Nanobody variants against a PqqD family protein

The chemical problem at this site was to cover greasy side chains while also satisfying the polar backbone of a strand and the charged residues around it. The target was a PqqD family protein from a Clostridiales bacterium, and the binder was a 125-residue nanobody. All structures and effects described here were computed, and none was confirmed by experiment.

Target sequence: MKIKKGFVLRKVGGENIVVPVGEMSKSFHGMIKLNETGGFLWNFFLKEQSEEEAVAALLGEYEVSREEAERDVERFAEILRSNAFAE

Starting nanobody: DVQLVESGGGLVQPGGSLRLSCAASGRISSSNPMGWFRQAPGKAREFVVAIDGDGRIYDAVSLEGRFTISRDNAKNTVYLQINSLRPEDTAVYYCASLRSYPHFVIMSAGNVEYWGQGTLVTVSS

A model of the two together, with the target as the first chain:
Amino acid sequence: MKIKKGFVLRKVGGENIVVPVGEMSKSFHGMIKLNETGGFLWNFFLKEQSEEEAVAALLGEYEVSREEAERDVERFAEILRSNAFAE
Amino acid sequence: DVQLVESGGGLVQPGGSLRLSCAASGRISSSNPMGWFRQAPGKAREFVVAIDGDGRIYDAVSLEGRFTISRDNAKNTVYLQINSLRPEDTAVYYCASLRSYPHFVIMSAGNVEYWGQGTLVTVSS
Repeated sequence: MKIKKGFVLRKVGGENIVVPVGEMSKSFHGMIKLNETGGFLWNFFLKEQSEEEAVAALLGEYEVSREEAERDVERFAEILRSNAFAE
Repeated sequence: DVQLVESGGGLVQPGGSLRLSCAASGRISSSNPMGWFRQAPGKAREFVVAIDGDGRIYDAVSLEGRFTISRDNAKNTVYLQINSLRPEDTAVYYCASLRSYPHFVIMSAGNVEYWGQGTLVTVSS
């Protein structure tokens, strides 16, 4: 899984905000707010990564259970796919 | 079932102000983000402004802060204050309830759970 080109993530007032640029701005007419964990996973998926690799990354960065990390990654990946944010 | 009913649209002169209301009927969680979208003739429906369950406000950068959302949970109503109106603000304005996800607030038409019927705002001298 890899996030499509054409998004810019910026911190605005301590929050992670993603906006479309270039060609993506023609197909996505909105913005995305991400919490801290969401921003971490977004940056992780800027390169081609598996969901298993993302779970391992969460466990290494945060004090969460494996079950929580698996659920978080599964939902995050599902949202990326359903909104066509990932290749 | 949930229904969103906008009111307050109309004809306004350039430089004027207008306040739109959106009354929600049915059960909408106070934690669900609420927002306003607009659609000018021949254009895609675009994000204007939203308020999340924590009361944080997100607006489209291109609108230069002229659009302010507020929420009255006791009345189950959301408001849009539009200031310094310009002819390019002419559009149908839609109230929206956004889907709530862990880690994400996606402020796009594709993430809307419930739409209002829309209210027309015309800015003309």

Numbering runs sequentially along each chain and follows no antibody scheme. At the start, the binder's CDR3 loop paired its backbone with target M31, K33 and N35, while CDR2 lay against target E15. Every mutation was in the binder, and each variant was made from and compared with the baseline, the best design up to that point.

1. Y58→D/H103→Q/S108→L. Y58 had hydrogen-bonded to target E15 and lain against I17 and K33, H103 had bonded to target N35 and D72, and S108 had touched target F28. Computed binding went down, and the baseline stood. D58 formed a salt bridge with target K33 but brought its negative charge close to E15. Q103 lost the side-chain bond to N35, while L108 spread onto target G30 and F85. Charge repulsion may have contributed, though no mutation was tested alone.

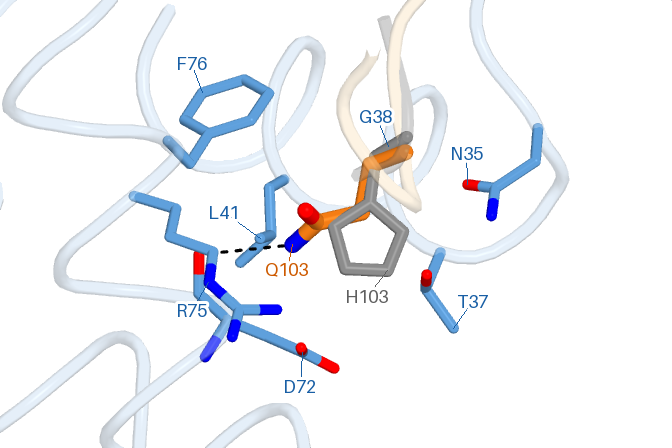
H103→Q near target N35, T37 and D72, with the old side chain gray, the new one orange and target residues blue. In every panel, a dashed line is a polar contact in that particular model; the description keeps to bonds found in a majority of the models.

2. F104→I/M107→F/G110→S. F104 had sat among target I32, L34, F76, I79 and L80. M107 had covered target M31, I32 and K33, and G110 had no steady contact. The variant was predicted to boost binding and became the baseline. I104 kept its hydrophobic neighbors except L80, F107 lay over M31 and K33, and S110 gained a hydrogen bond to target N83. The new bond or the flat ring could have helped, but the credit could not be divided.

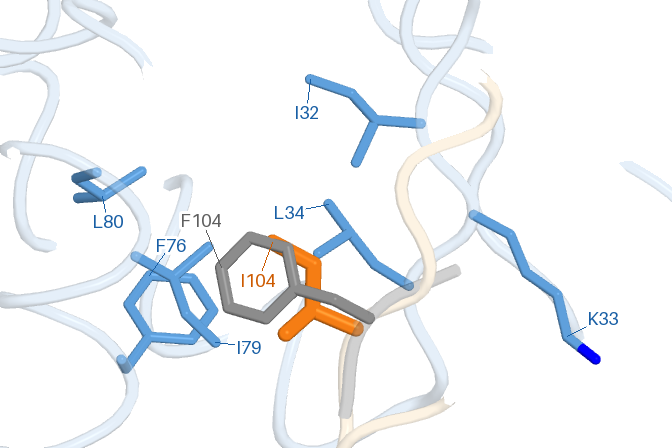
F104→I among target I32, L34, F76, I79 and L80.

3. D52→T/Y58→S. D52 had formed a salt bridge with target K33 while sitting near the like-charged E15, and Y58 had bonded to E15 and touched target I17, M31 and K33. Computed binding was about level, so neither mutation was kept. T52 made no steady contact, and S58 hydrogen-bonded to K33. New bonding and relief from repulsion may have offset the lost salt bridge and ring packing.

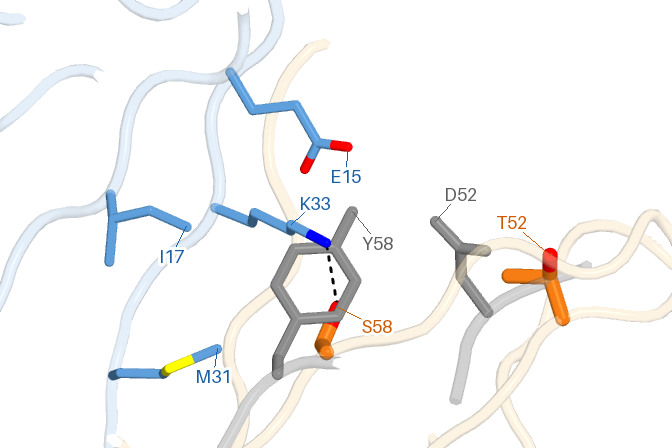
Y58→S and D52→T beside target E15, I17, M31 and K33.

4. V105→P. V105 had rested on target K33 and shared a backbone hydrogen bond with it. The predicted effect was strongly negative, and valine stayed. No reliable bound arrangement emerged. Proline lacks an amide hydrogen and restricts the backbone, so it probably disrupted the pairing with the target strand.

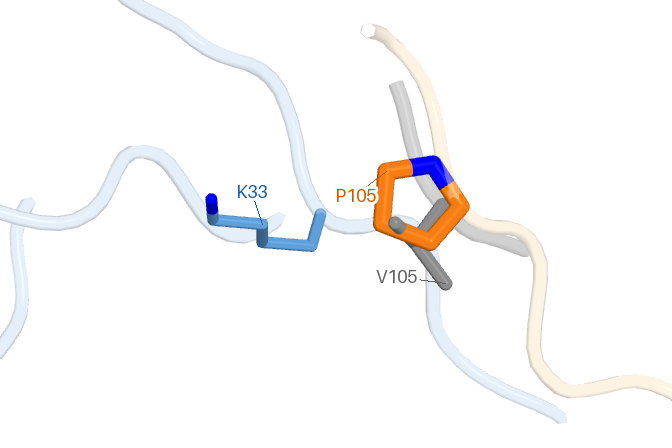
V105→P beside target K33.

5. F107→W. F107 had bonded to the backbone of target M31 and packed against M31 and K33. This was a much poorer predicted binder and was dropped. W107 retained both interactions with M31 but left K33, as did the side chain of binder V105. The larger indole may have fitted poorly over the strand.

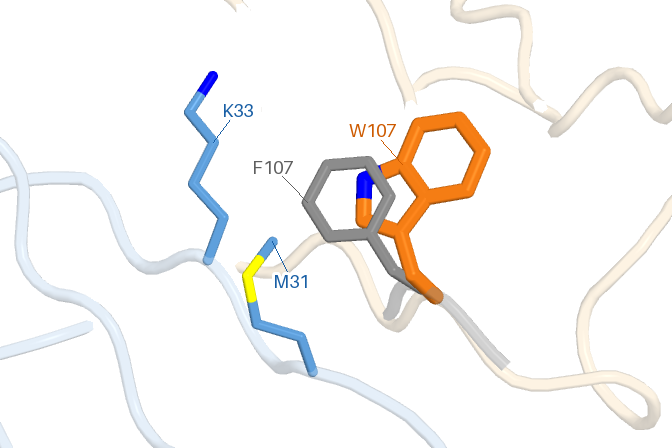
F107→W beside target M31 and K33.

6. P33→F/N111→G. Neither P33, in CDR1, nor N111, in CDR3, had held a steady contact with the target. Computed binding went up, and both mutations entered the baseline. Binder F33 now packed against target K33, while G111 remained out of contact. Binder D52 lost both its bridge to K33 and its closeness to E15. A ring against the lysine's hydrocarbon stem was a plausible benefit, although glycine might also have eased the loop's shape.

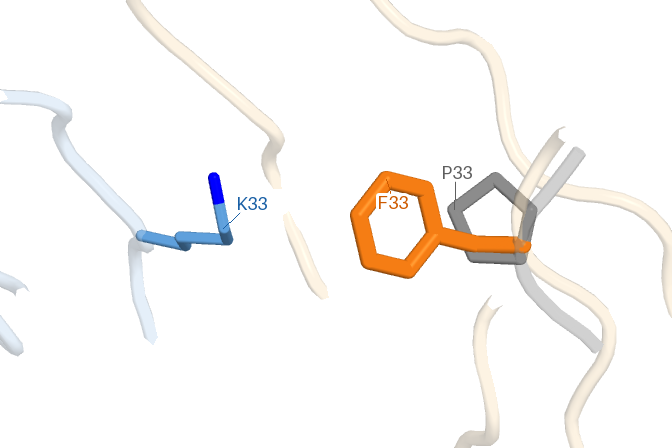
Binder P33→F beside target K33.

7. R56→K/Y58→F/V105→I. R56 had made a salt bridge with target E15, Y58 had hydrogen-bonded to that glutamate, and V105 had paired with target K33. The predicted effect was neutral, leaving the baseline in place. K56 preserved the bridge and bonded to the backbone of target G13, F58 kept its packing, and I105 kept the backbone pairing. The tyrosine hydroxyl appeared dispensable in this combination.

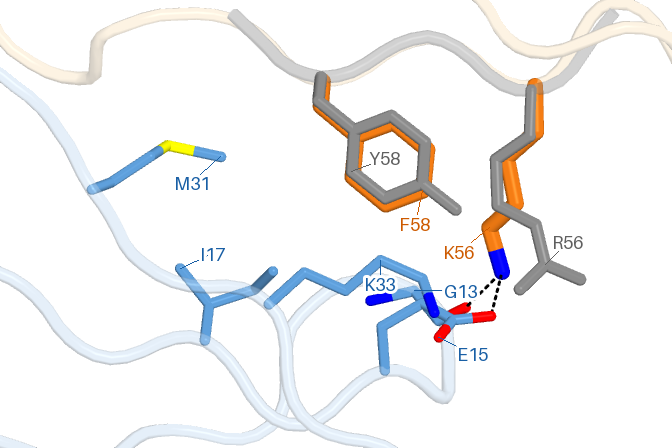
Y58→F and R56→K near target G13, E15, I17, M31 and K33.

8. D59→K/F107→Y. D59 had only grazed target M31, while F107 had covered M31 and K33. The pair was predicted to diminish binding sharply and was discarded. Both new residues made the same contacts as the old ones, so the contacts did not explain the loss. Either the charge reversal or the added hydroxyl could have been responsible.

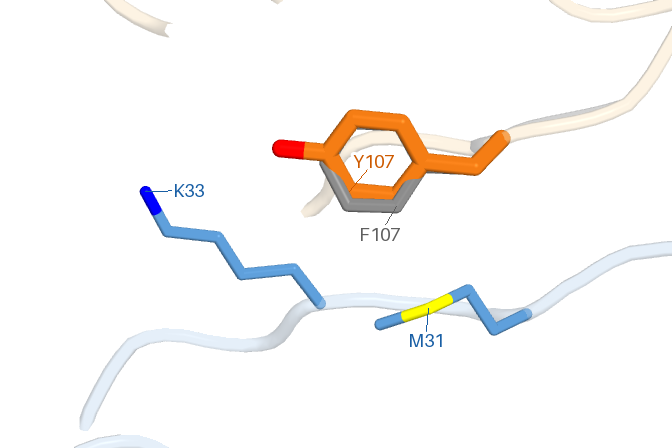
F107→Y beside target M31 and K33.

9. P102→D/I106→W/F107→I. P102 had leaned on target R75, I106 on target F28, I32, I79 and F85, and F107 on target M31 and K33. Computed binding fell steeply, and the baseline was unchanged. D102 gained a salt bridge to R75 but approached the acidic target D72. W106 traded F28 for target L80, and I107 lost K33. Binder F47 also lost its backbone bond to target H29, suggesting that the bulky tryptophan or its companions had shifted the fit.

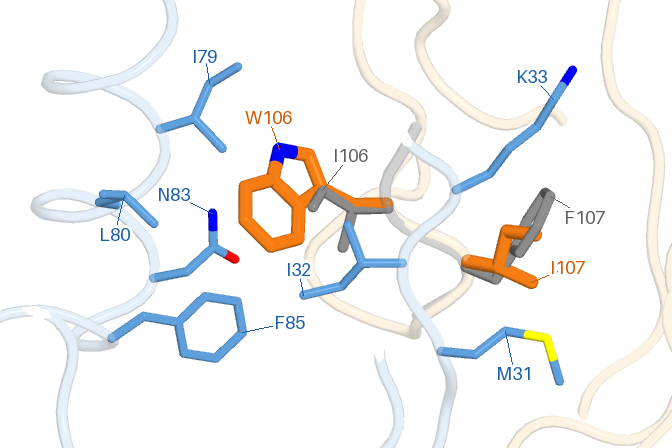
I106→W and F107→I near target M31, I32, K33, I79, L80 and F85.

10. F33→Y/R56→K/F107→N. Binder F33 and F107 had both packed against target K33, and R56 had bridged to target E15. The result was a far poorer predicted binder, and nothing was carried forward. Y33 only brushed K33 and N107 lost it, while K56 kept the bridge. Since K56 had been tolerated in variant 7, the more polar replacements for the phenylalanines were the likelier causes.

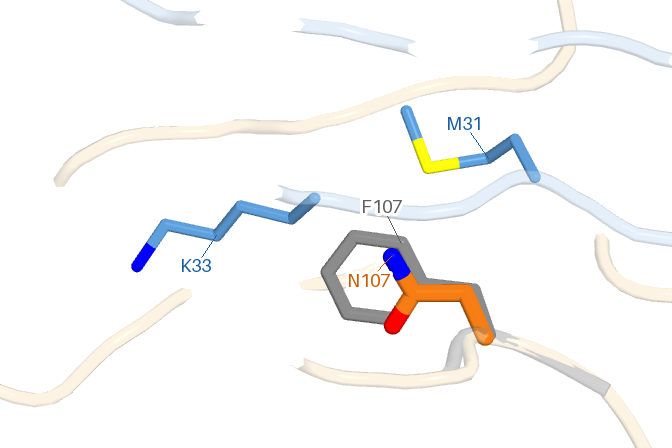
F107→N beside target M31 and K33.

11. D52→S. In this baseline, D52 had no steady partner on the target. Computed binding hardly moved, and aspartate was retained. S52 made no contact either, suggesting that the charge mattered little here.

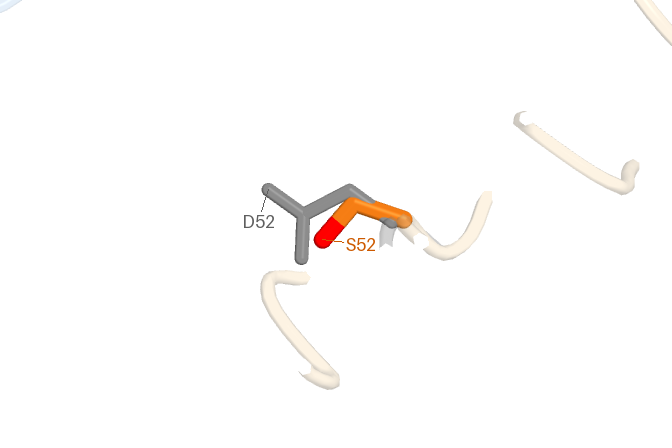
D52→S, with no target residue close enough to be drawn.

12. H103→S/F107→V. H103 had hydrogen-bonded to target N35 and D72 and touched T37, while F107 had covered target M31 and K33. Predicted binding was essentially unchanged, so the baseline remained. Both new residues kept their backbone bonds, but S103 lost the side-chain contacts and V107 packed only on M31. The contacts did not explain this tolerance. It also meant that losing K33 contact at position 107 could not alone account for the earlier drops.

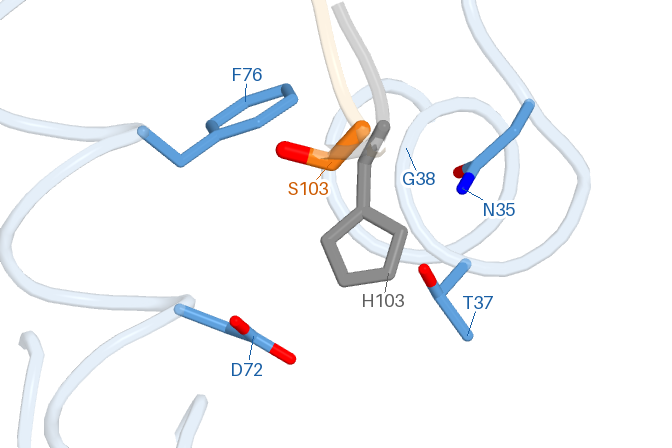
H103→S near target N35, T37, G38 and D72.

13. S108→G. S108 had rested against target F28. The predicted effect was positive, and this variant became the baseline. G108 scarcely reached F28, and binder I106 lost contact with target F85, so added packing was not the explanation. Glycine may have relaxed the loop or removed a hydroxyl awkwardly placed by an aromatic ring. Either reading fitted, without proving, a cost from leucine in variant 1.

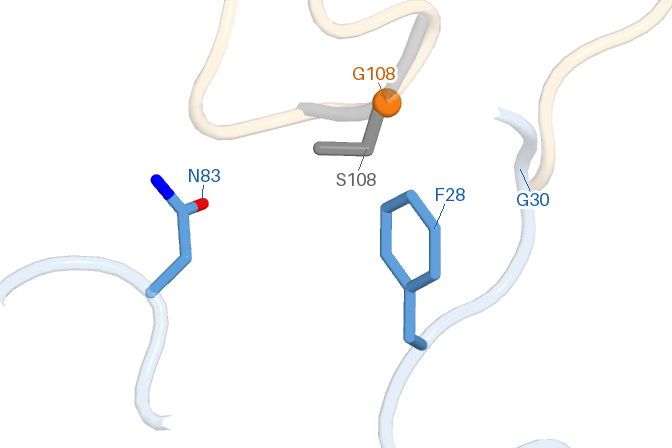
S108→G near target F28, G30 and N83.

14. S29→D/M34→L/G53→R. None of these binder residues had touched the target steadily. Computed binding stayed about the same, and the mutations were not adopted. The replacements also made no steady contact, so the new charges probably lay too far away to matter.

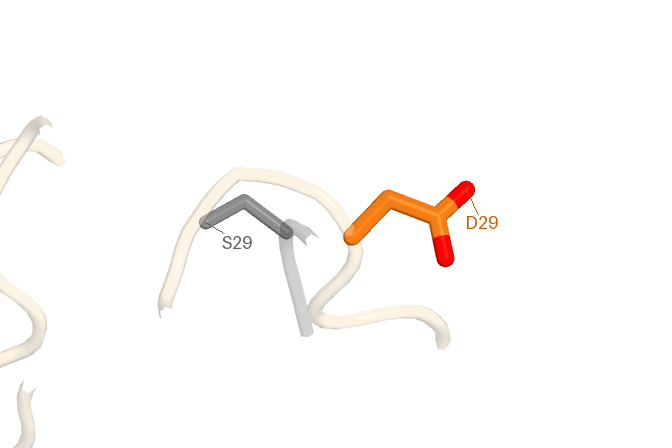
Binder S29→D, with no target residue close enough to be drawn.

15. Y58→F/V105→I/F107→K. Y58 had bonded to target E15, V105 had paired with target K33, and F107 had covered target M31 and K33. Computed binding dropped heavily, and the baseline held. The complex could not be modelled with confidence. F58 and I105 had been tolerated in variant 7, which cast suspicion on K107, a positive charge introduced where it would face a methionine and another lysine.

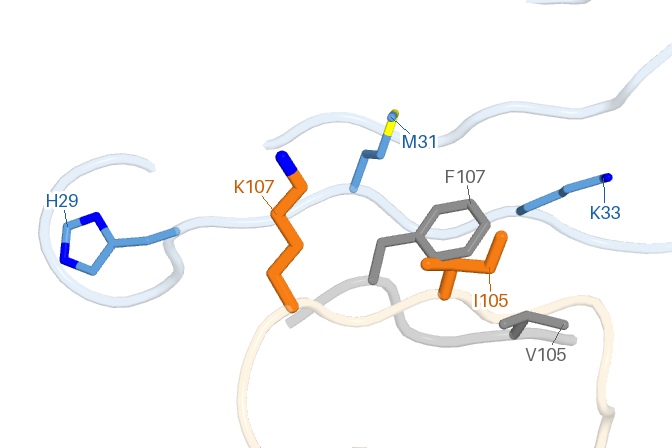
F107→K and V105→I near target H29, M31 and K33.

16. D54→G. D54, in CDR2, had made no lasting target contact. The predicted effect was negligible, and the mutation was set aside. G54 likewise touched nothing steadily, consistent with a position outside the interface.

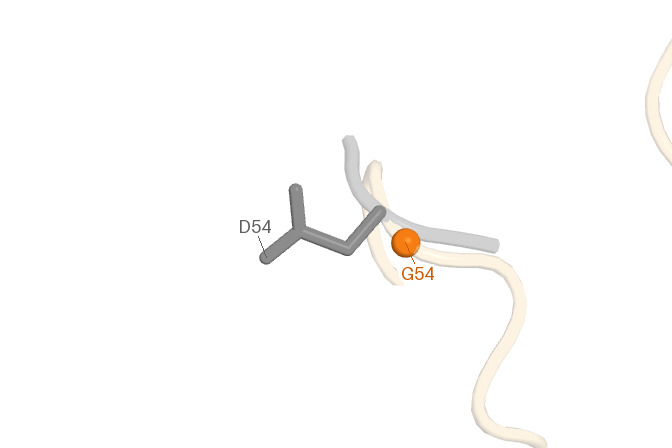
D54→G, with no target residue close enough to be drawn.

17. I104→V. I104 had packed against target I32, L34, F76 and I79. The variant was a comparable predicted binder, and isoleucine stayed. V104 retained only L34, suggesting that the hydrophobic patch did not need to be completely filled from this position.

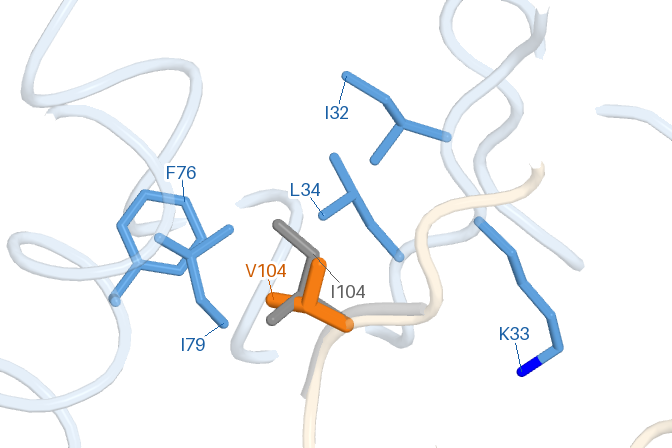
I104→V among target I32, L34, F76 and I79.

18. S29→D/D52→S. Binder S29 and D52 had both lacked steady contacts. Computed binding showed no clear change, and neither mutation was kept. The new residues stayed out of contact, as in variants 11 and 14.

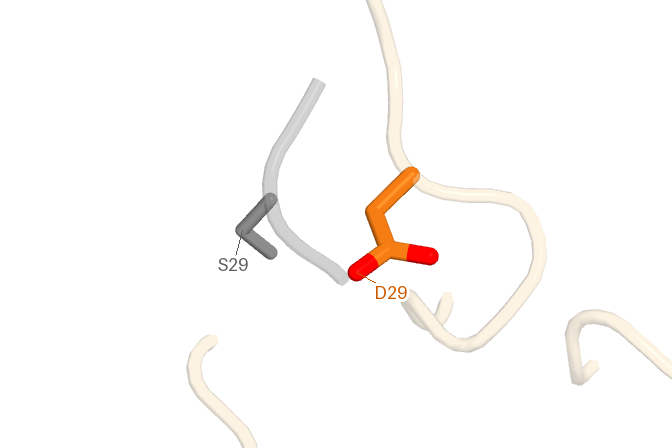
Binder S29→D, with the old binder laid onto the new pose and no target residue close enough to be drawn.

The best design was variant 13, which carried P33→F/F104→I/M107→F/S108→G/G110→S/N111→G. It was a far better predicted binder than the starting nanobody, and its interface was modelled with confidence.

Final nanobody: DVQLVESGGGLVQPGGSLRLSCAASGRISSSNFMGWFRQAPGKAREFVVAIDGDGRIYDAVSLEGRFTISRDNAKNTVYLQINSLRPEDTAVYYCASLRSYPHIVIFGASGVEYWGQGTLVTVSS

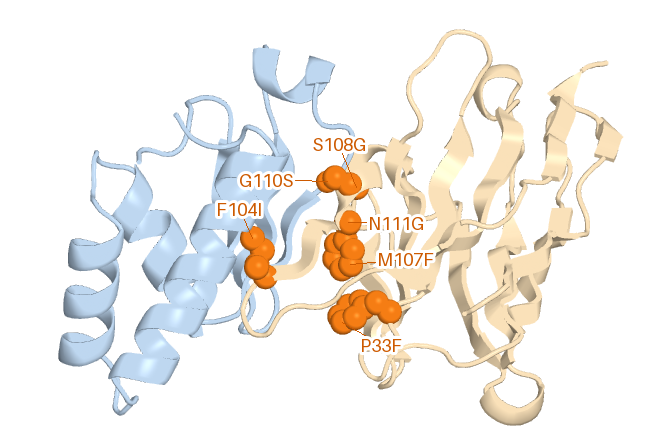
The whole final complex, with the target pale blue, the binder pale orange and side chains that differ from the start as orange spheres.

The predictions favored a CDR3 whose backbone at 103, 105 and 107 paired with target N35, K33 and M31. Alongside that pairing, isoleucines at binder 104 and 106 covered target F28, I32, L34, F76 and I79, with valine also tolerated at 104. Phenylalanine suited binder 107, over target M31 and K33, and valine was the only replacement for it in a variant that held level. Glycine at 108 was the one gain isolated to a single mutation. Phenylalanine at binder 33, against target K33, and serine at 110, bonded to target N83, came with predicted gains shared with other mutations. A basic residue at binder 56 paired with target E15, whereas the side chains at 58 and 103 allowed some latitude.

The predictions argued most directly against proline at 105 and tryptophan at 107. With less certainty, they disfavored polar or charged residues at 107, extra bulk at 106 or 108, and acidic residues placed to reach target K33 or R75 while also approaching E15 or D72.